Target, large ribosomal subunit protein bL21 from bacteria: MFAIVKTGGKQYRVEPGLKLRVEKLAAEPGSQVELPVLLLGGEGTRVGTPFVEGAKVVAEVLAHGRGKKITISKFKAKVQYRRKKGHRQPYTEILIKEIQG

Starting design, an 86-residue minibinder: GKTYKLNIYFQGDEVFFIIEDDNDNVIANIRGKSDTREVSFIYDGHTMTLYVDYDSDDVSKPATATLLDKDSGIRYPVEVEQERLN

Predicted structure:
Amino acid sequence: MFAIVKTGGKQYRVEPGLKLRVEKLAAEPGSQVELPVLLLGGEGTRVGTPFVEGAKVVAEVLAHGRGKKITISKFKAKVQYRRKKGHRQPYTEILIKEIQG
Amino acid sequence: GKTYKLNIYFQGDEVFFIIEDDNDNVIANIRGKSDTREVSFIYDGHTMTLYVDYDSDDVSKPATATLLDKDSGIRYPVEVEQERLN
């Protein structure tokens, strides 16, 4: 089972056990947050209108961070330009615990 | 002017269109088939029609879209991202 969730103005494909960085959240490390679900996938697909009612993704906040340089050396990897010098994008690392719904 | 955002998700022979306005609000979430190239929805009291062009068999090919407000006749640019979910 996987979900498409929306947080911080961005969409993420998630599944239980995944660690990922998202736009910074206000919650403290060690706490849990619930993310709204746009789409649930698995044996069947449930699409929201625009969100799936009764569904949520539970995640644990692991850490907050900033400033990430992205250097991708080749092919369709997202090599590219980076943010201007001195700009540090805040992020929150989360661990996906459970998909409910 | 306004620029809308579209995420296209492919799963099997189905396609899902998630449309956002320029404030990152989700304004439509629509199920279609892999040959769907036009969908309509209501936004802010207006009938909106999304025209899309994609290759469901090769998501590395660029997809494009345009959003038409059928009530005003105004066409809006759409930034498109796509992903095969499988």
């Amino acid at each position: 089972m996987f979900a498409i969730v929306k947080t911080g103005g961005k969409q993420y494909r998630v599944e239980p056990g995944l660690k990922l960085r998202v736009e910074k959240l206000a919650a403290e490390p060690g706490s849990q947050v619930e993310l709204p679900v746009l789409l649930l996938g698995g044996e069947g697909t449930r699409v929201g209108t625009p969100f799936v009612e009764g569904a949520k993704v539970v995640a644990e906040v692991l850490a907050h961070g900033r400033g990430k340089k992205i250097t991708i050396s080749k092919f369709k990897a997202k090599v590219q330009y980076r943010r201007k010098k001195g700009h540090r994008q805040p992020y929150t690392e989360i661990l996906i615990k459970e998909i409910q719904g | 002017g306004k620029t809308y955002k579209l995420n296209i998700y492919f799963q099997g022979d189905e396609v899902f269109f998630i449309i956002e306005d320029d404030n990152d609000n989700v304004i439509a979430n629509i199920r279609g088939k892999s040959d769907t190239r036009e969908v309509s929805f209501i936004y802010d009291g207006h009938t909106m029609t999304l025209y899309v062009d994609y290759d469901s068999d090769d998501v590395s090919k660029p997809a494009t879209a345009t959003l038409l407000d059928k009530d005003s006749g105004i066409r809006y640019p759409v930034e498109v991202e796509q992903e095969r979910l499988n």

The site comprised target strand residues F2, I4, K6, Q11, R13, L38 and L39, together with loop residues G9, T45, V47, G48, P50 and F51. The binder met it mainly through its first three strands and a loop near its C-terminus. Every structure and every effect on binding described here was predicted by computation, not measured. Each trial edited the parent sequence, meaning the best design up to that point, and was compared with it.

Trial 1 made the edit F16L in binder strand 2, and predicted binding was greatly reduced. F16 had rested against target L39, T45 and V47, whereas the leucine variant could not be placed on the target with confidence. Leucine is also hydrophobic, so the breadth or shape of the aromatic ring probably mattered.

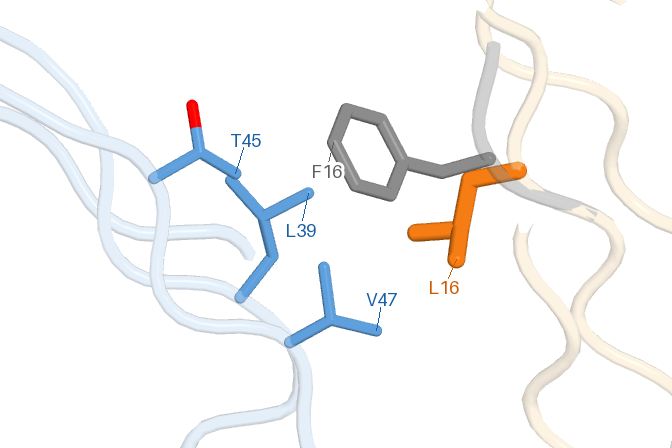
F16L beside target L39, T45 and V47, with the old side chain in gray, the new one in orange and target residues in blue. Dashes in these pictures mark polar contacts in a single prediction; the text counts only contacts that most of the models share.

In trial 2, Q11M in binder strand 1 came out ahead in the prediction. Both side chains lay against target F2, but methionine replaces a polar amide with a nonpolar end, plausibly a better partner for an aromatic ring. Binder L85 also gained contact with target I4. This variant became the parent sequence.

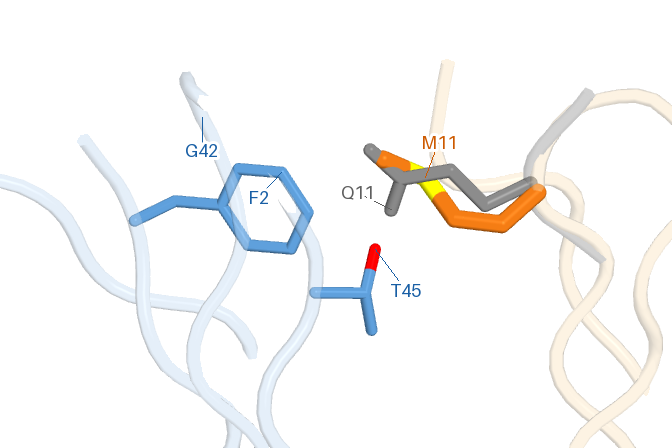
Binder Q11M with target F2, G42 and T45.

L85E, in the binder's C-terminal loop, ranked far lower in trial 3. Leucine had covered target F2 and I4; glutamate touched F2 and R13 but left I4, while binder M11 reached target L39. Placing a charge against this nonpolar patch probably cost more than proximity to the arginine returned.

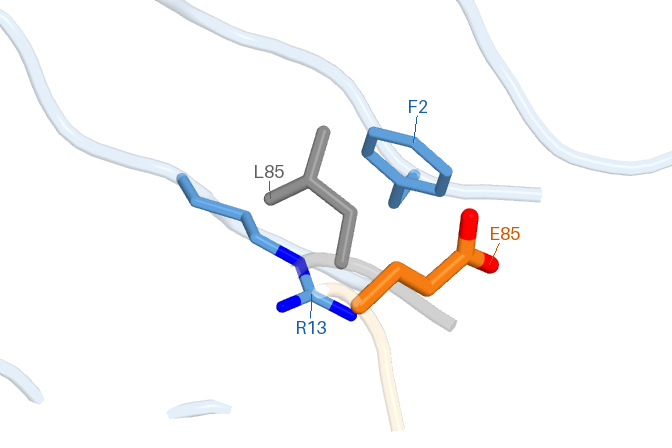
L85E with target F2 and R13, the old binder laid onto the new pose.

With L68E in trial 4, predicted binding was essentially unchanged. Neither residue at this position in binder strand 6 made lasting contact with the target, consistent with its tolerance of a charge. The edit was not kept.

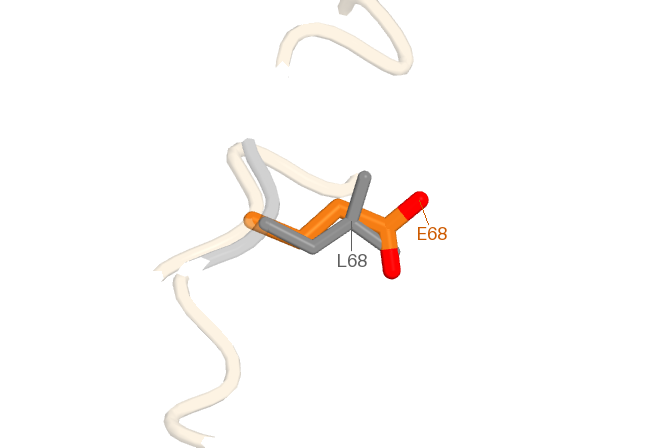
L68E, with no target residue near enough to be drawn.

Trial 5 combined Y9F and F16E, which together were computed to be strongly unfavorable. No reliable pose emerged. The first edit removed the hydroxyl of a strand 1 tyrosine that had hydrogen-bonded to target Q11, and the second put a charge where a ring had met target L39, T45 and V47. Either could have been responsible.

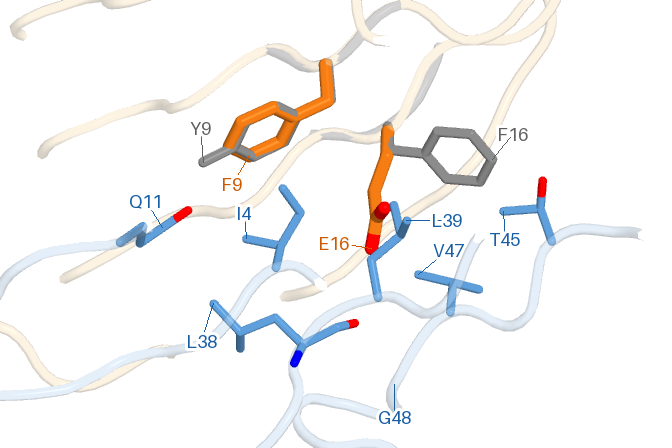
F16E and Y9F laid onto the earlier design's pose, with target I4, Q11, L38, L39, T45, V47 and G48.

Predicted binding was weaker with F16I and L85F in trial 6. Binder I16 retained target L39 and V47 but lost T45, while binder R31 settled against T45 and V47. Binder F85 added target R13 to F2 and I4. The penalty could not be assigned to either edit, although the pose survived with isoleucine at position 16 as it had not with leucine, suggesting that shape mattered as well as size.

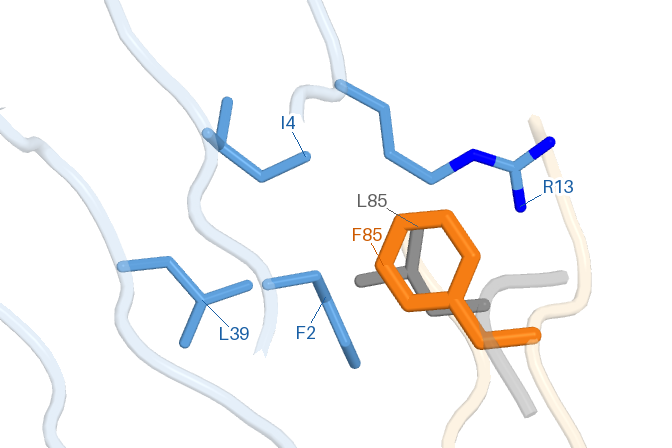
L85F with target F2, I4, R13 and L39.

Trial 7 paired E20D with S56Y and ranked level with the parent sequence. In binder strand 2, the shorter aspartate preserved the salt bridge to target K6 but gave up the hydrogen bond to target Q11, which therefore appeared dispensable. Binder loop position 56 had no consistent target contact before or after. Neither edit was carried forward.

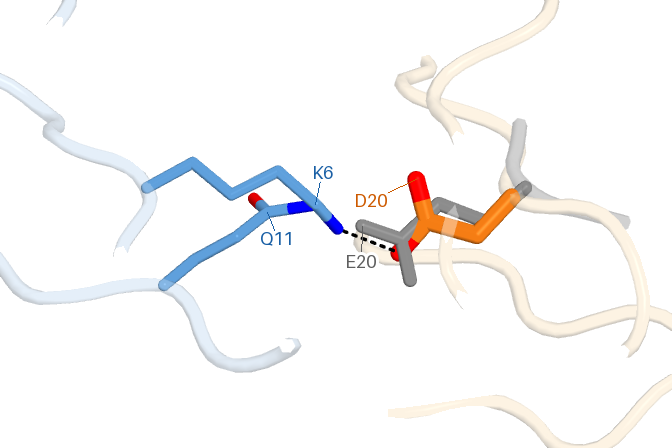
E20D with target K6 and Q11.

In trial 8, D24N and R31K came out behind in the prediction. Like the aspartate before it, binder loop residue N24 lay against target G9 and made a backbone hydrogen bond to target K6. In binder strand 3, lysine lost the arginine's hydrogen bond to the target T45 backbone. That loss or the removal of a negative charge near K6 might have contributed, but the edits were not separated.

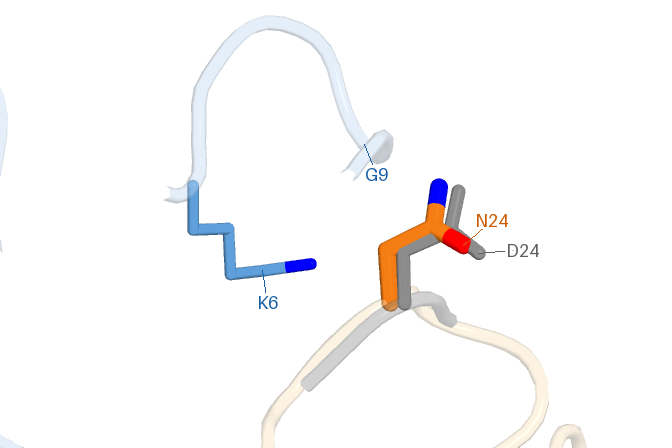
D24N with target K6 and G9.

R31E alone greatly reduced predicted binding in trial 9. Glutamate cannot donate the hydrogen bond that arginine had made to the target T45 backbone, and it only grazed V47. New contacts from binder N7 to target Q11 and from binder L85 to target R13 did not compensate. A carboxylate may be poorly suited to this setting of backbone and nonpolar groups.

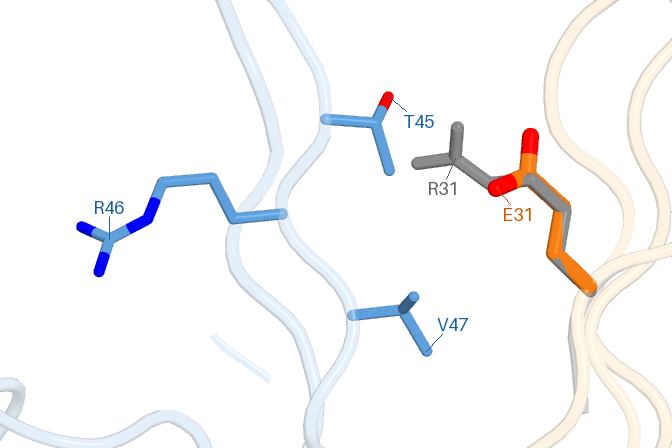
R31E with target T45, R46 and V47.

Trial 10 tested Y9F by itself, and it ranked far lower, with no dependable pose. Binder Y9 had contacted target I4 and hydrogen-bonded to target Q11. Since phenylalanine keeps the ring and lacks only the hydroxyl, that hydrogen bond was probably central. This edit alone could have accounted for the result of trial 5.

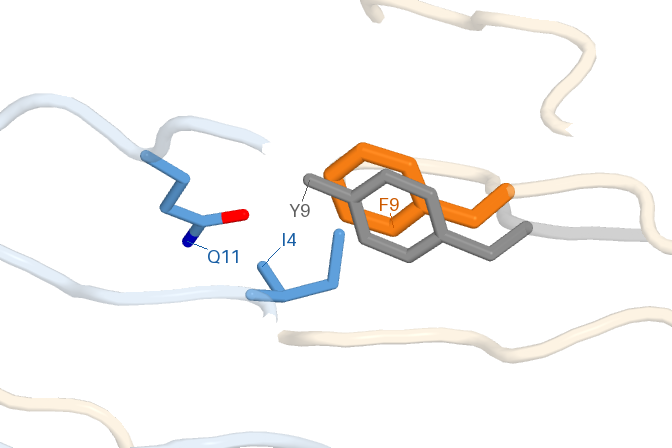
Y9F with target I4 and Q11.

The edits of trial 11, E20Y and E83Q, were computed to be highly unfavorable, and the binder's placement became uncertain. Tyrosine put a bulky neutral ring where the binder had formed a salt bridge with target K6. E83, in binder strand 8, had only brushed target R13, so position 20 was the likelier cause.

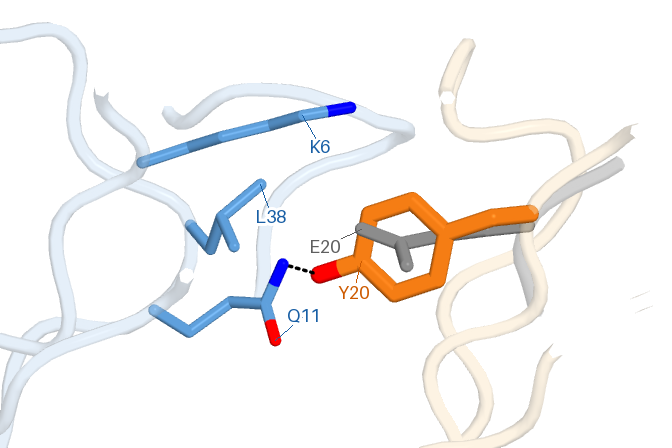
E20Y with target K6, Q11 and L38.

Predicted binding was much weaker in trial 12, with E20N and R31F. Binder N20 offered target K6 a neutral hydrogen bond in place of a salt bridge, and binder F31 lay against target T45 and V47 without the former backbone hydrogen bond. Neighboring contacts shifted too: binder F16 exchanged target T45 for I4, and binder N29 left V47. The lost charge, the added ring or both may have been responsible.

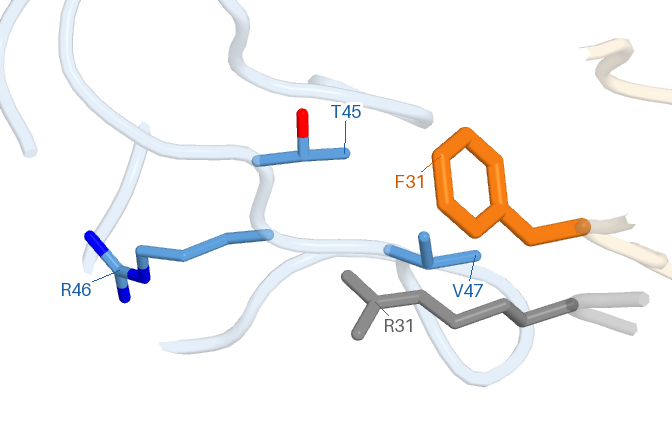
R31F with target T45, R46 and V47.

N29Q, in binder strand 3, came out far behind in the prediction in trial 13. Glutamine kept the hydrogen bonds to the backbone of target L38, G48 and P50, but no longer nestled against G48 and P50, and binder V26 lost target L38. The extra methylene apparently disrupted a close fit that hydrogen bonds alone could not replace.

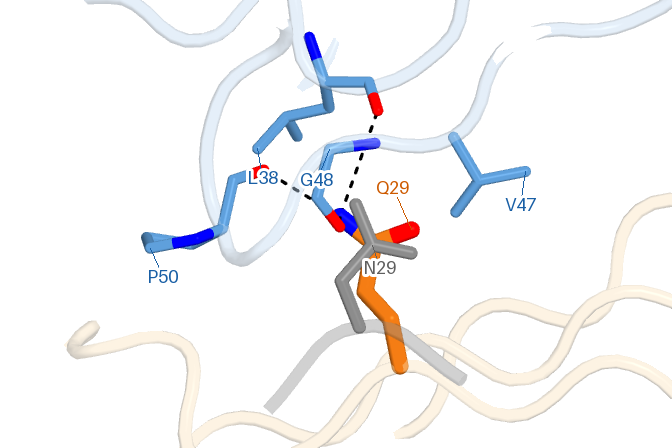
N29Q with target L38, V47, G48 and P50.

Trial 14 isolated E83Q, which left predicted binding about the same and was not retained. Glutamine, like glutamate, made only glancing contact with target R13. This result pointed to E20Y as the source of the loss in trial 11.

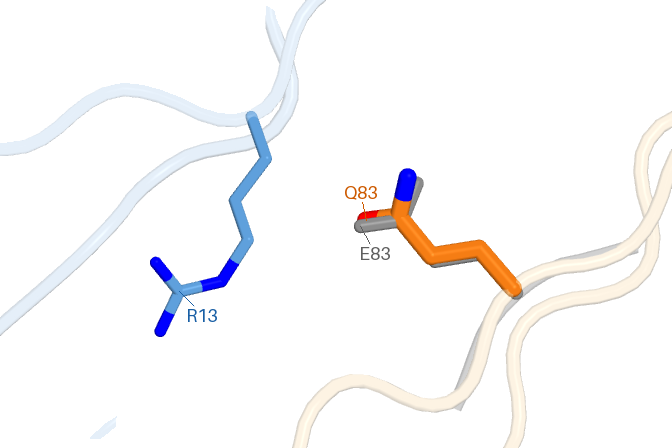
E83Q with target R13.

In trial 15, L85M ranked lower. Methionine maintained contact with target F2 and I4 and added both packing and a backbone hydrogen bond at R13, so the contacts did not explain the decline. The more compact, less flexible leucine may simply have fitted better.

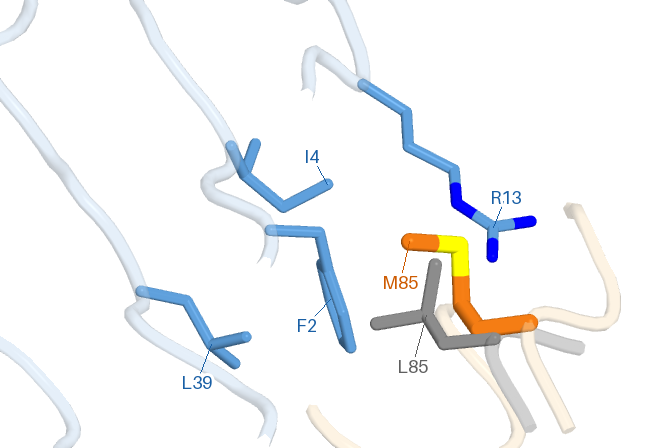
L85M with target F2, I4, R13 and L39.

R31M was computed to be roughly neutral in trial 16 and was not adopted. Methionine made no persistent target contact, and binder N29 lost its contact with target V47. Neither the arginine's charge nor its hydrogen bond to target T45 thus seemed necessary, which suggested that the penalty of R31E came from introducing the acid.

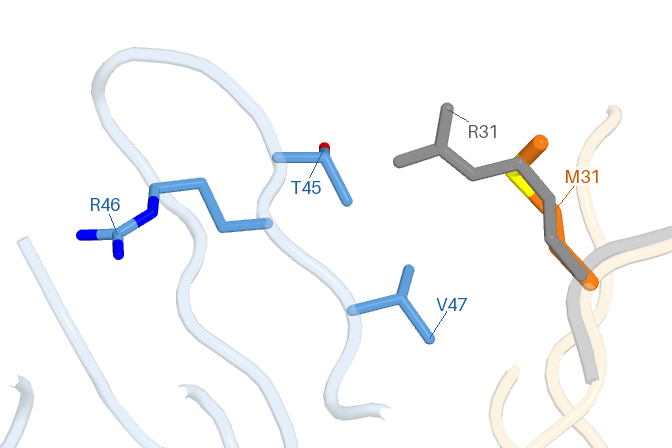
R31M with target T45, R46 and V47.

With N29D in trial 17, predicted binding was sharply reduced, and no convincing pose was found. Aspartate matches asparagine in size but lacks its amide donor. It would probably have pressed a negative charge against the backbone carbonyls around target L38, G48 and P50.

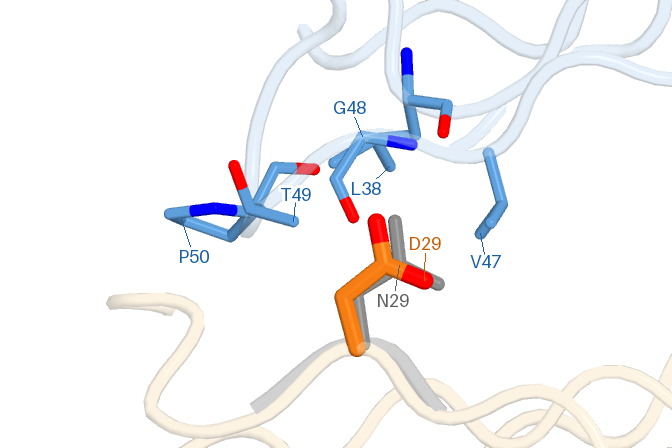
N29D laid onto the earlier design's pose, with target L38, V47, G48, T49 and P50.

Trial 18 introduced I18V and N29S, and the variant ranked much lower. In binder strand 2, V18 no longer reached target L38 and only skimmed target Q11. Binder S29 lost the backbone hydrogen bonds and made little contact with target V47, G48 and P50, while binder V26 also left L38. Both smaller side chains probably loosened this region, in unknown proportions.

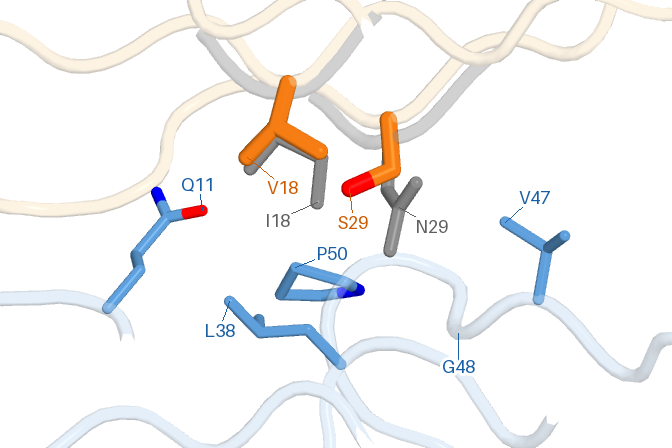
N29S and I18V with target Q11, L38, V47, G48 and P50.

In trial 19, E20D and I42T improved predicted binding. Binder D20 again kept the salt bridge to target K6 without the hydrogen bond to target Q11, and binder R31 lost its bond to the target T45 backbone. Position 42, in binder strand 4, had no stable target contact as either residue. The contacts did not explain the gain, and neither edit was tested alone. Both were carried forward.

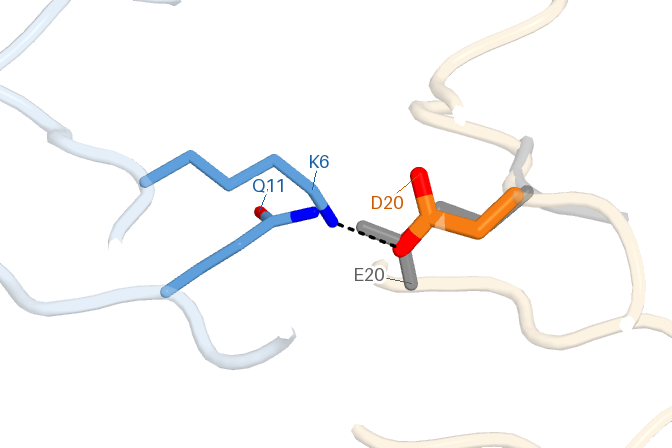
E20D with target K6 and Q11.

The best design overall carried Q11M, E20D and I42T, ranked far higher than the starting design and had a confidently predicted interface.

Final design: GKTYKLNIYFMGDEVFFIIDDDNDNVIANIRGKSDTREVSFTYDGHTMTLYVDYDSDDVSKPATATLLDKDSGIRYPVEVEQERLN

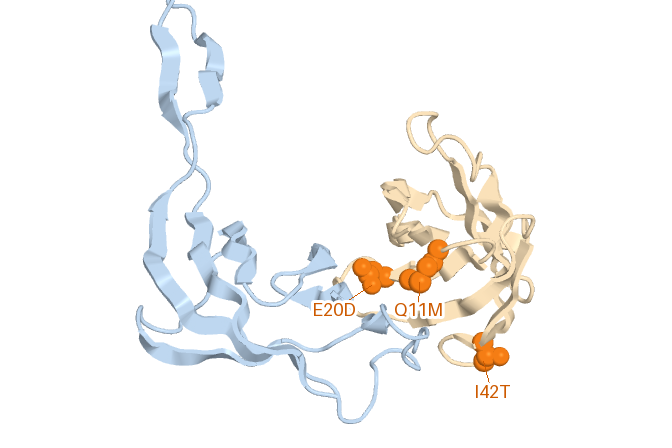
The final complex, with the target in pale blue, the binder in pale orange and side chains that differ from the start as orange spheres.

Against this target, the predictions favored nonpolar cover for F2 and I4 from binder M11 and L85, and an aromatic ring at binder position 16 against target L39, T45 and V47. They favored precise polar partners alongside: the hydroxyl of binder Y9 for target Q11, an acid of either length at binder position 20 for target K6, and asparagine at binder position 29 for the backbone of target L38, G48 and P50. Binder I18 and V26 covered target L38 and binder D24 met target K6 and G9, although none was edited alone. Binder positions 68 and 83 tolerated the changes tried, and position 31 accepted methionine. The predictions argued against acids at binder positions 29, 31 and 85, and against even conservative replacements of Y9, F16, N29 and L85.